# Substitutions in a minibinder against a DUF6176 family protein

The target was a DUF6176 family protein from Lactobacillaceae.

Target sequence: MLELEGFPIFSNKIEKAKDWMAFLKTNQKAVNRTLINENMVSEQIFSLTINNTFYLCWYSQQTKPSQPVQQSTDPVDIKHVQFWNECVDNSKPTLKFKLENSFTPT

Starting binder sequence: SSPKARIIAINFVKVIKTGRLKVNPGETLKQIAQKAKDQVVKEAKETGNESFANLRADDEEMEFAEESIKAYLEQ

Here is the predicted structure of the unmutated complex.
Amino acid sequence: MLELEGFPIFSNKIEKAKDWMAFLKTNQKAVNRTLINENMVSEQIFSLTINNTFYLCWYSQQTKPSQPVQQSTDPVDIKHVQFWNECVDNSKPTLKFKLENSFTPT
Amino acid sequence: SSPKARIIAINFVKVIKTGRLKVNPGETLKQIAQKAKDQVVKEAKETGNESFANLRADDEEMEFAEESIKAYLEQ
């Protein structure tokens, strides 16, 4: 299943959001372990600005439904959650995308 | 589940795990998840976190939180 959704970032947290993305890039191994536990095949994060709102957009593919959340003791995942809680404006609408087509040549 | 659904579920389970929310006998998962949302919102207001003070959670995000609460309570 392919999913794409864009999440608005507080205007005063854009630099922190860039630190967040650099943190994830530096810690790819731990990020990949978290994705495996979530039944994720792949995850890409994009950014764009629309009407002066900065968004981070998750594009992901799963082969199975996600497991219910488990208590994470992974420091990278704990810090990832802290970055989300600080940067993402959970009070605003997200950018919703409808999958219209998906083609795979194999 | 979406990355936001995961974050919501983590925050809701946390208030139960840490004892900041009491789960009463006979409550449904929907009732418990709503109480967890209310507790997260209350704590956000107390700490000045505007994002969680006005948290938007759609039905799918709340359902994933319910499933995660169920899994926690069953362990």
């Amino acid at each position: 299943m392919l999913e794409l959704e864009g999440f608005p970032i507080f205007s005063n947290k854009i630099e922190k959001a860039k630190d967040w993305m650099a943190f994830l890039k530096t810690n790819q191994k731990a990020v990949n372990r978290t994705l495996i536990n979530e039944n994720m095949v792949s995850e890409q994060i994009f950014s764009l600005t629309i009407n002066n709102t900065f968004y981070l957009c998750w594009y992901s593919q799963q082969t199975k439904p996600s497991q219910p959340v488990q208590q994470s003791t992974d420091p990278v995942d704990i810090k990832h959650v802290q970055f989300w809680n600080e940067c993402v404006d959970n009070s605003k609408p997200t950018l919703k995308f409808k999958l219209e087509n998906s083609f795979t040549p194999t | 589940s979406s990355p936001k659904a995961r974050i919501i579920a983590i925050n809701f389970v946390k208030v139960i795990k840490t004892g900041r929310l009491k789960v009463n006998p006979g409550e449904t998962l929907k009732q418990i998840a709503q109480k967890a949302k209310d507790q997260v919102v209350k704590e956000a207001k107390e700490t000045g976190n505007e994002s969680f003070a006005n948290l938007r959670a759609d039905d799918e995000e709340m359902e994933f939180a319910e499933e995660s609460i169920k899994a926690y309570l069953e362990q």

No binder was made or assayed; all structures and binding effects are computed predictions.

(1) Binding was examined for the S51L variant, and the prediction was a large loss relative to the starting design. Binder Ser51, in helix 3, had rested against target Phe10 and hydrogen-bonded to the Val88 backbone and to both the backbone and side chain of Asn90. With leucine, no reliable binding mode emerged. A larger side chain lacking a hydroxyl probably could not fit this polar site.

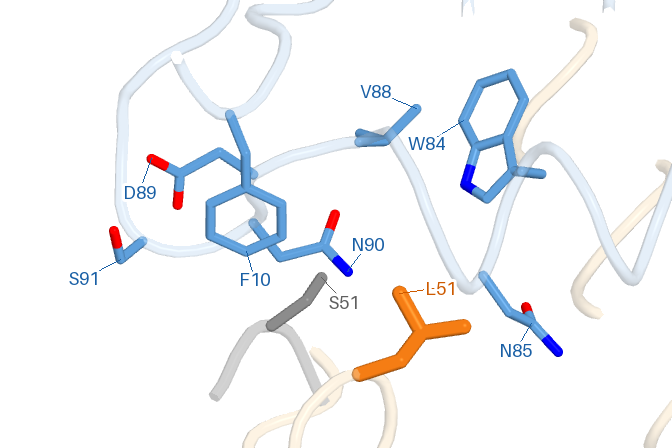
Binder S51L near target Phe10, Val88 and Asn90, with the old side chain gray, the new one orange and target residues blue. Each close-up shows one of several predicted models, with close polar atoms joined by dashes; the text goes by what most predictions agree on, which may be fewer bonds.

(2) N54T appeared to hurt predicted binding severely. Asparagine and threonine at this helix 3 position both only grazed target Asn90 and Ser91. Nearby, binder Leu55 and Arg56 lost contacts with the same loop, including a backbone hydrogen bond. A β-branched side chain may have disturbed the end of the helix.

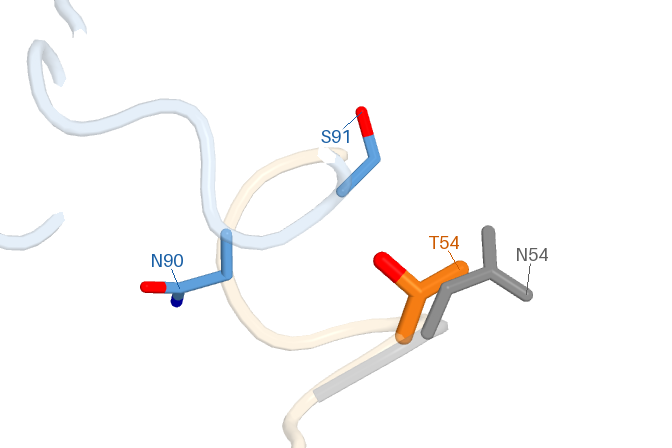
Binder N54T near target Asn90 and Ser91.

(3) Swapping in S2K/R56Q left a weaker predicted binder. Position 2 made only glancing contact before and after. In the loop following helix 3, binder Gln56 kept arginine's contacts with target Asn90 and Ser91 but no longer reached Lys92 or Pro93. Binder Ser1 also lost a hydrogen bond to target Ser66, and binder Asp58 its salt bridge to target Lys96. Neither substitution was tried alone.

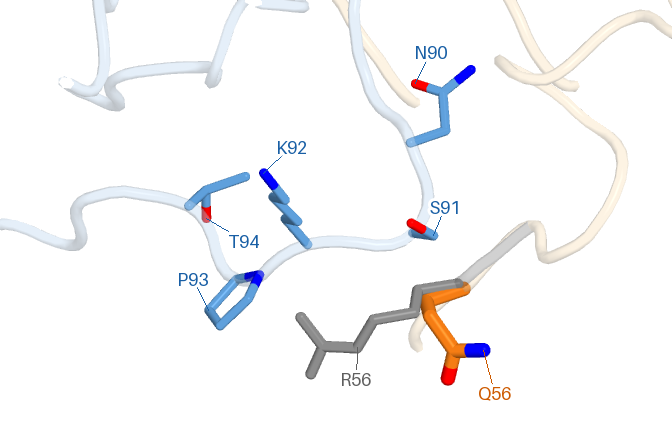
Binder R56Q near target Asn90, Ser91, Lys92 and Pro93.

(4) With K17R/F52M in the binder, predicted affinity rose, and this variant became the current lead. In helix 1, Arg17 lay against target Gln71 without lysine's hydrogen bond; in helix 3, Met52 replaced phenylalanine against target Asn85. Binder Asn49 gained a hydrogen bond to the Asn85 backbone, and binder Asn54 settled onto target Asn90 and Ser91, while binder Leu55 and Arg56 lost contacts along that loop. Flexible methionine may have let helix 3 seat better, but neither substitution could be credited separately.

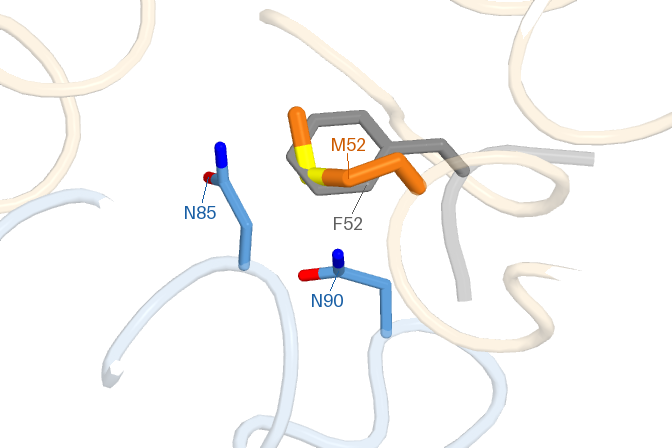
Binder F52M near target Asn85 and Asn90.

(5) For E50Y, modelled affinity diminished versus the current lead. Binder Glu50, in helix 3, had packed against target Phe10, whereas tyrosine scarcely reached it. The hydrogen bond from binder Asn49 to target Asn85 also disappeared. An aromatic pairing might seem attractive here, but the rigid ring apparently could not lie where glutamate's flexible chain had.

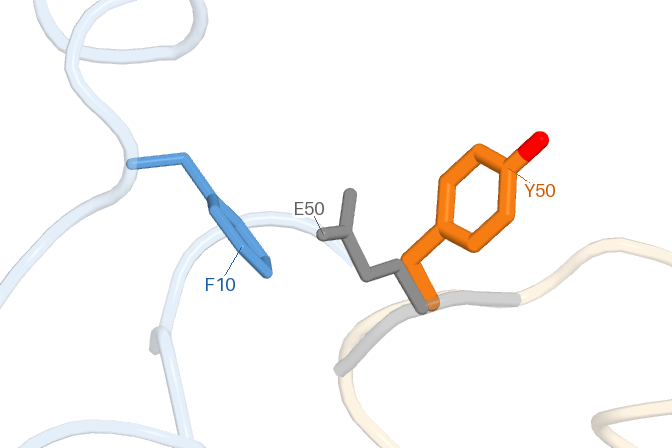
Binder E50Y near target Phe10.

(6) R6K was predicted to be roughly neutral for binding and was not carried forward. In helix 1, lysine reproduced arginine's packing against target Glu38 and its salt bridges to Glu38 and Asp77. This acidic patch seemed to accept either long, positively charged side chain.

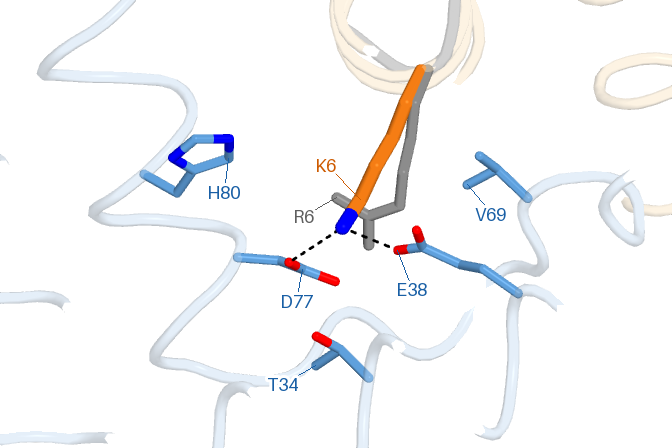
Binder R6K near target Glu38 and Asp77.

(7) For the I7M/N11Q variant, the computed result was a large loss of binding relative to the current lead. In helix 1, Met7 covered target Val81 and Trp84 as isoleucine had. Binder Gln11 kept asparagine's hydrogen bond to target Asn85 and added contact with Val81, but binder Asn49 lost its bond to the Asn85 backbone. The longer amide may have crowded this region, although the pair alone could not establish the cause.

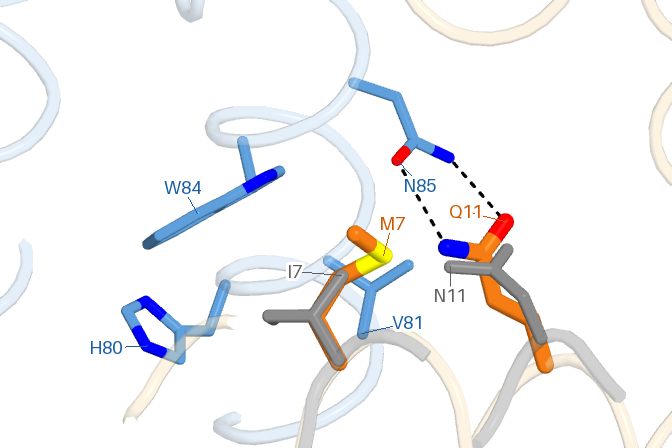
Binder I7M/N11Q near target Val81, Trp84 and Asn85.

(8) A71F seemed binding-neutral in the model and was set aside. Binder Ala71, in helix 4, had touched target Gln70. Phenylalanine also reached target Pro68, but binder Ser68 lost its contact with that proline. The ring appeared to redistribute packing without improving it.

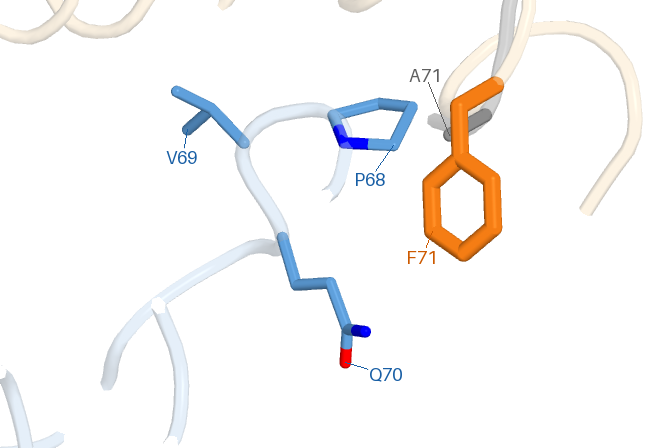
Binder A71F near target Pro68 and Gln70.

(9) Introducing Y72M gave an about equally good predicted binder, and the current lead was kept. Binder Tyr72, in helix 4, had only brushed target Gln70, and methionine made no lasting contact, although binder Ala71 gained one with target Pro68. Position 72 probably lay too far toward the edge to matter much.

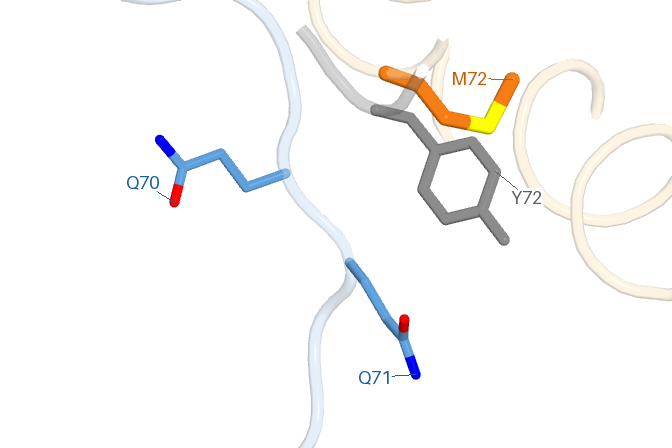
Binder Y72M near target Gln70 and Gln71.

(10) When S68D was introduced, predicted affinity fell sharply. Binder Ser68, in helix 4, had packed on target Pro68 and Val69 and hydrogen-bonded to the Val69 backbone. Aspartate kept these contacts and added packing and a hydrogen bond at Gln70, but binder Phe64 came away from target Pro68 and Val69. The added polar contact probably did not repay the lost hydrophobic packing and the cost of partly burying a charge.

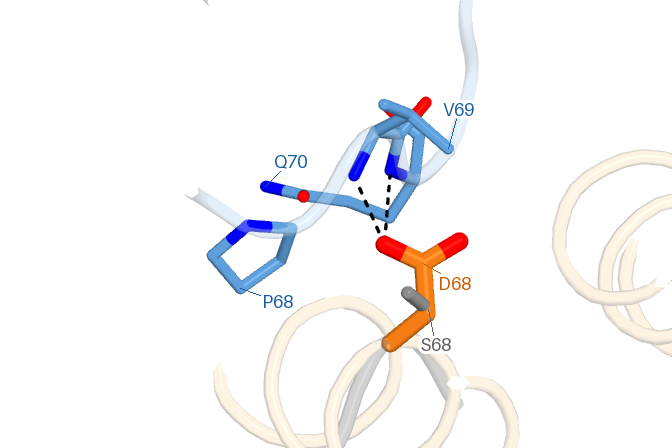
Binder S68D near target Pro68, Val69 and Gln70.

(11) For S51I, computed affinity was greatly diminished versus the current lead. Binder Ser51 had been hydrogen-bonded to target Asn85, Val88 and Asn90, largely through their backbone. Isoleucine, like leucine, yielded no dependable pose, reinforcing the inference that this site needed a small polar side chain despite the neighboring target Phe10.

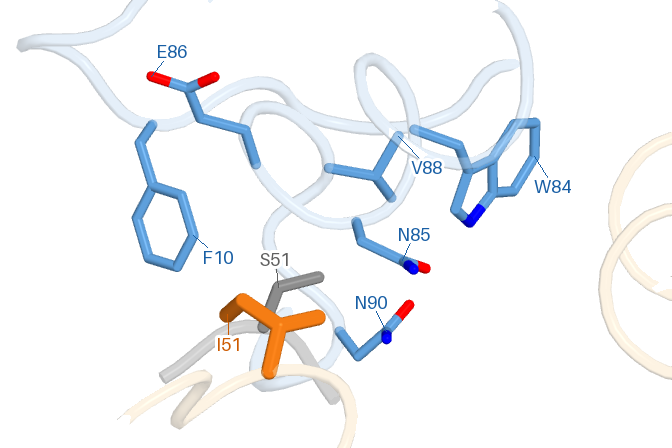
Binder S51I near target Phe10, Asn85, Val88 and Asn90.

(12) E50D/L55M was predicted to be detrimental to binding relative to the current lead. Binder Asp50 kept glutamate's charge but, being shorter, hardly met target Phe10. Binder loop residue 55 only skimmed target Asn90 as either leucine or methionine. Loss of the Phe10 contact, also seen with E50Y, was the likelier cause, although the substitutions were not separated.

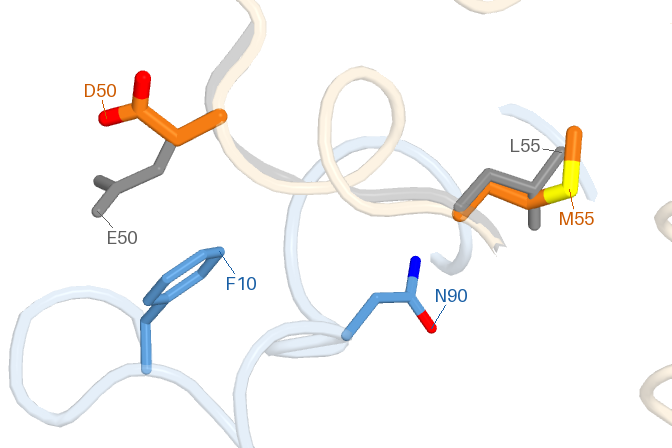
Binder E50D/L55M near target Phe10 and Asn90.

(13) The I7M/N49E variant showed a large predicted loss of binding against the current lead. Binder Met7 again packed on target Val81 and Trp84. In the loop before helix 3, Glu49 made no stable contact where asparagine had bonded to the target Asn85 backbone; a carboxylate cannot donate a hydrogen bond to a carbonyl. Binder Arg6 also exchanged its salt bridge with target Asp77 for one with Glu43.

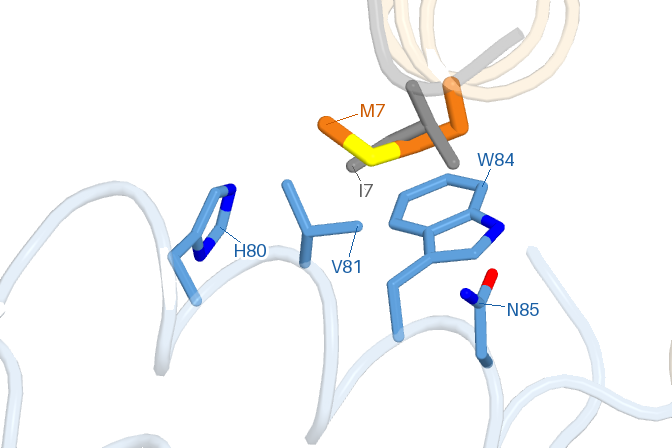
Binder I7M near target Val81, Trp84 and Asn85.

(14) I7M alone appeared to help predicted binding, and this variant became the current lead. Methionine occupied the same target Val81 and Trp84 surface as isoleucine, but its unbranched chain may have let helix 1 settle differently. Binder Pro3 and Lys4 gave up contact with target Trp84 and engaged Glu5, while binder Val13 reached target Gln71. The result implicated N11Q and N49E in the earlier losses, at least in combination with Met7.

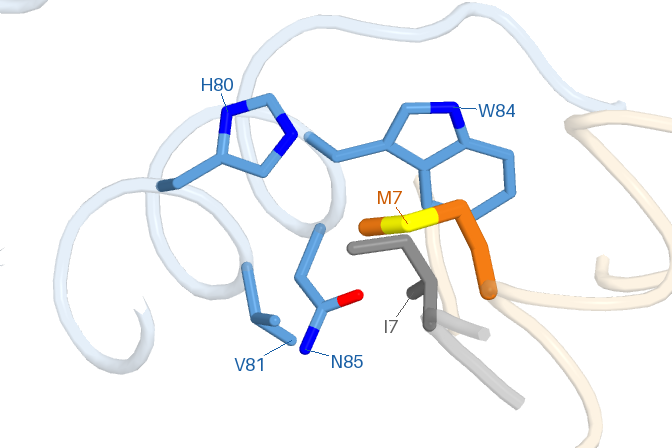
Binder I7M near target Val81 and Trp84.

(15) Swapping in F64R left a much weaker predicted binder. Binder Phe64, in helix 4, had covered target Gln67, Pro68 and Val69, whereas arginine made only marginal contact with Ser66. Binder Arg6 also lost its packing on target Val69. As with S68D, the loss suggested that this largely nonpolar stretch of loop favored cover by the aromatic ring.

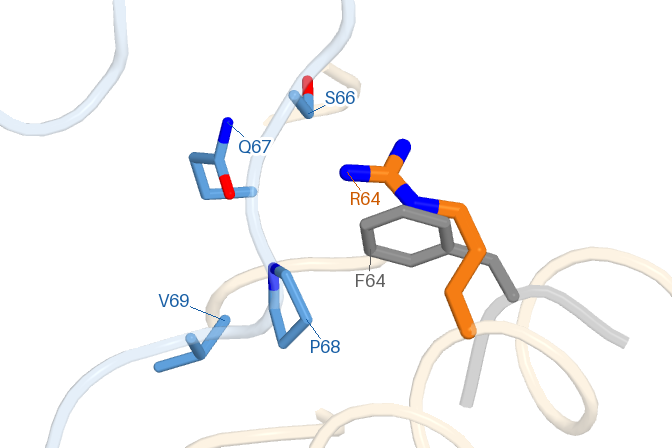
Binder F64R near target Ser66, Gln67, Pro68 and Val69.

(16) With E67P/A71V in helix 4, modelled affinity fell steeply. Binder Pro67 packed on target Pro68, which glutamate had scarcely touched, and Val71 kept alanine's contact there. In helix 1, however, binder Pro3 and Lys4 lost target Glu5, and binder Val13 lost target Gln71. Proline lacks the backbone NH that a helix needs, and valine is a poor helix former, so either may have distorted the binder.

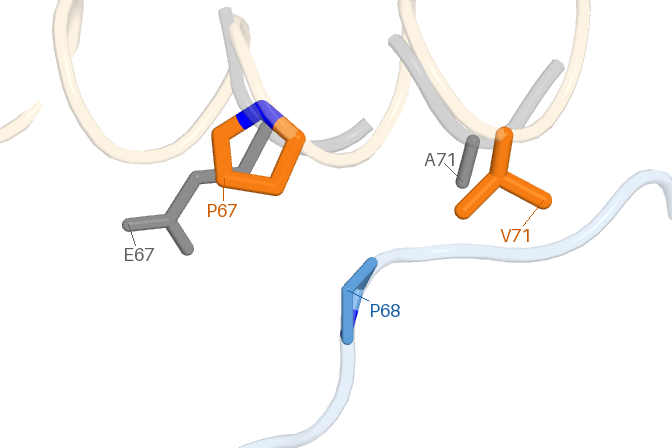
Binder E67P/A71V near target Pro68.

(17) For A9Y/E61K, predicted affinity dropped far below that of the current lead, and the pose shifted. In helix 1, binder Ala9 had fitted against target Val69, but tyrosine held no consistent contact, perhaps for lack of room. In helix 4, binder Glu61 had paired with target Lys96 while sitting near the like-charged Glu5. Lysine paired with Glu5 but faced Lys96, merely moving the repulsion. The two effects could not be separated.

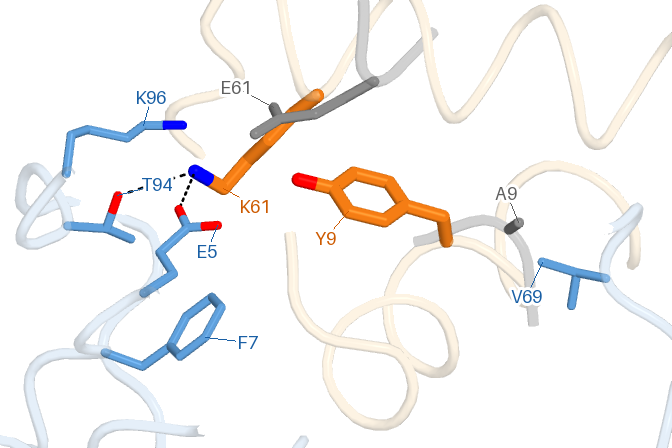
Binder A9Y/E61K near target Glu5, Val69 and Lys96.

(18) N54Y was predicted to be strongly detrimental to binding relative to the current lead. Binder Asn54 had packed against target Asn90 and Ser91, which tyrosine only grazed, and binder Pro3 and Lys4 slipped from target Glu5 back to Trp84. Together with N54T, this suggested that the end of helix 3 accommodated asparagine better than a bulky or β-branched residue.

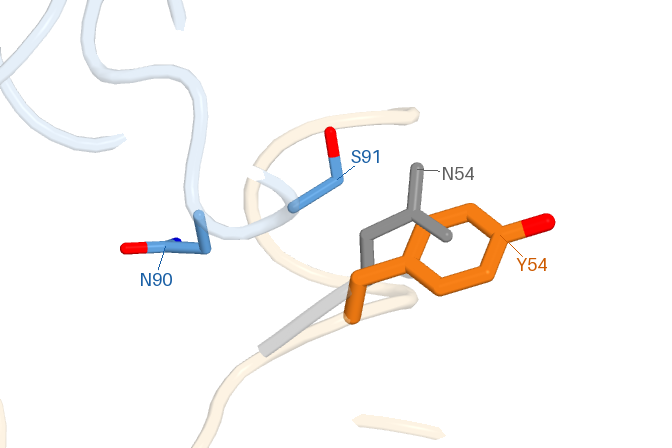
Binder N54Y near target Asn90 and Ser91.

(19) Binding was examined for R6I/S51Y, and the prediction was a large loss relative to the current lead, with no credible binding mode. Binder Arg6 had formed a salt bridge to target Glu38, bonded to the Gln67 backbone and packed on Val69; isoleucine could offer neither polar interaction. Tyrosine replaced the small binder Ser51 in its hydrogen-bond network. The earlier substitutions at position 51 suggested that bulk there could suffice for the loss, leaving the effect of R6I unknown.

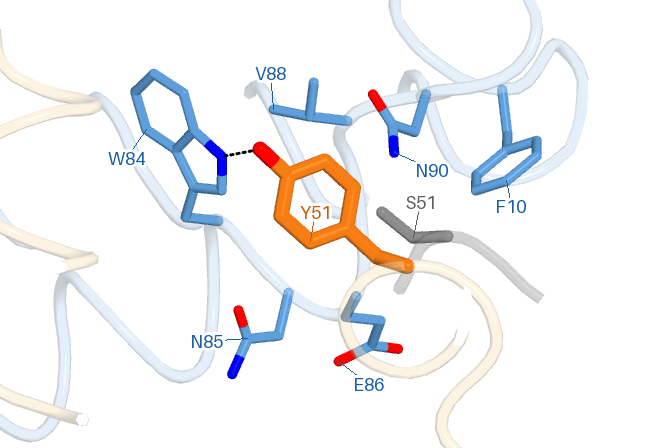
Binder S51Y near target Phe10, Asn85, Val88 and Asn90.

The best design was variant 14, carrying I7M/K17R/F52M. It was predicted to bind far better than the starting design, with a confidently modelled interface.

Final binder sequence: SSPKARMIAINFVKVIRTGRLKVNPGETLKQIAQKAKDQVVKEAKETGNESMANLRADDEEMEFAEESIKAYLEQ

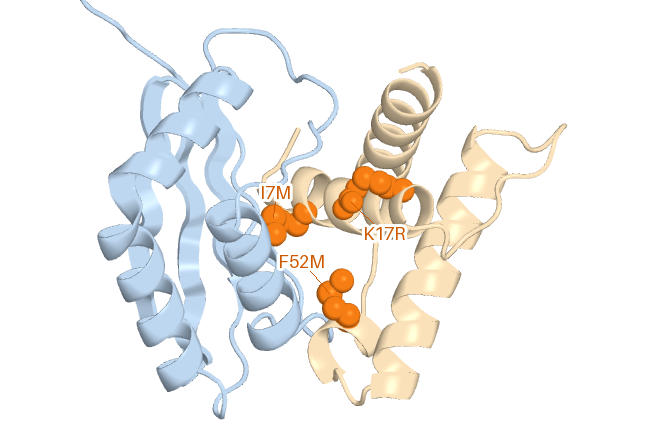
The final complex, with the target pale blue, the binder pale orange and the side chains that differ from the start as orange spheres.

Along binder helix 1, the predictions favored methionine at position 7 against target Val81 and Trp84, with Ile10 on target Val81 and Val69. Position 6 accepted arginine or lysine facing target Glu38. Binder Ala9 on target Val69 and binder Asn11 on target Asn85 were best kept, although larger residues there were tried only in pairs. Binder Arg17 on target Gln71 and Met52 on target Trp84 and Asn85 were favored jointly.

Around helix 3, the predictions favored a small hydrogen-bonding serine at position 51, facing target Asn85, Val88 and Asn90. It was flanked by binder Asn49 bonding to the target Asn85 backbone, Glu50 reaching target Phe10, and Asn54 against target Asn90 and Ser91. On helix 4, they favored aromatic Phe64 and small, neutral Ser68 over target Pro68 and Val69, while positions 71 and 72 showed some tolerance.

The predictions argued against bulk at binder position 51, a bulky or β-branched residue at 54, a shorter or aromatic residue at 50, and charge at 49, 64 or 68. Proline within helix 4 was also suspect. Added contacts did not improve predicted binding when they displaced packing already in place.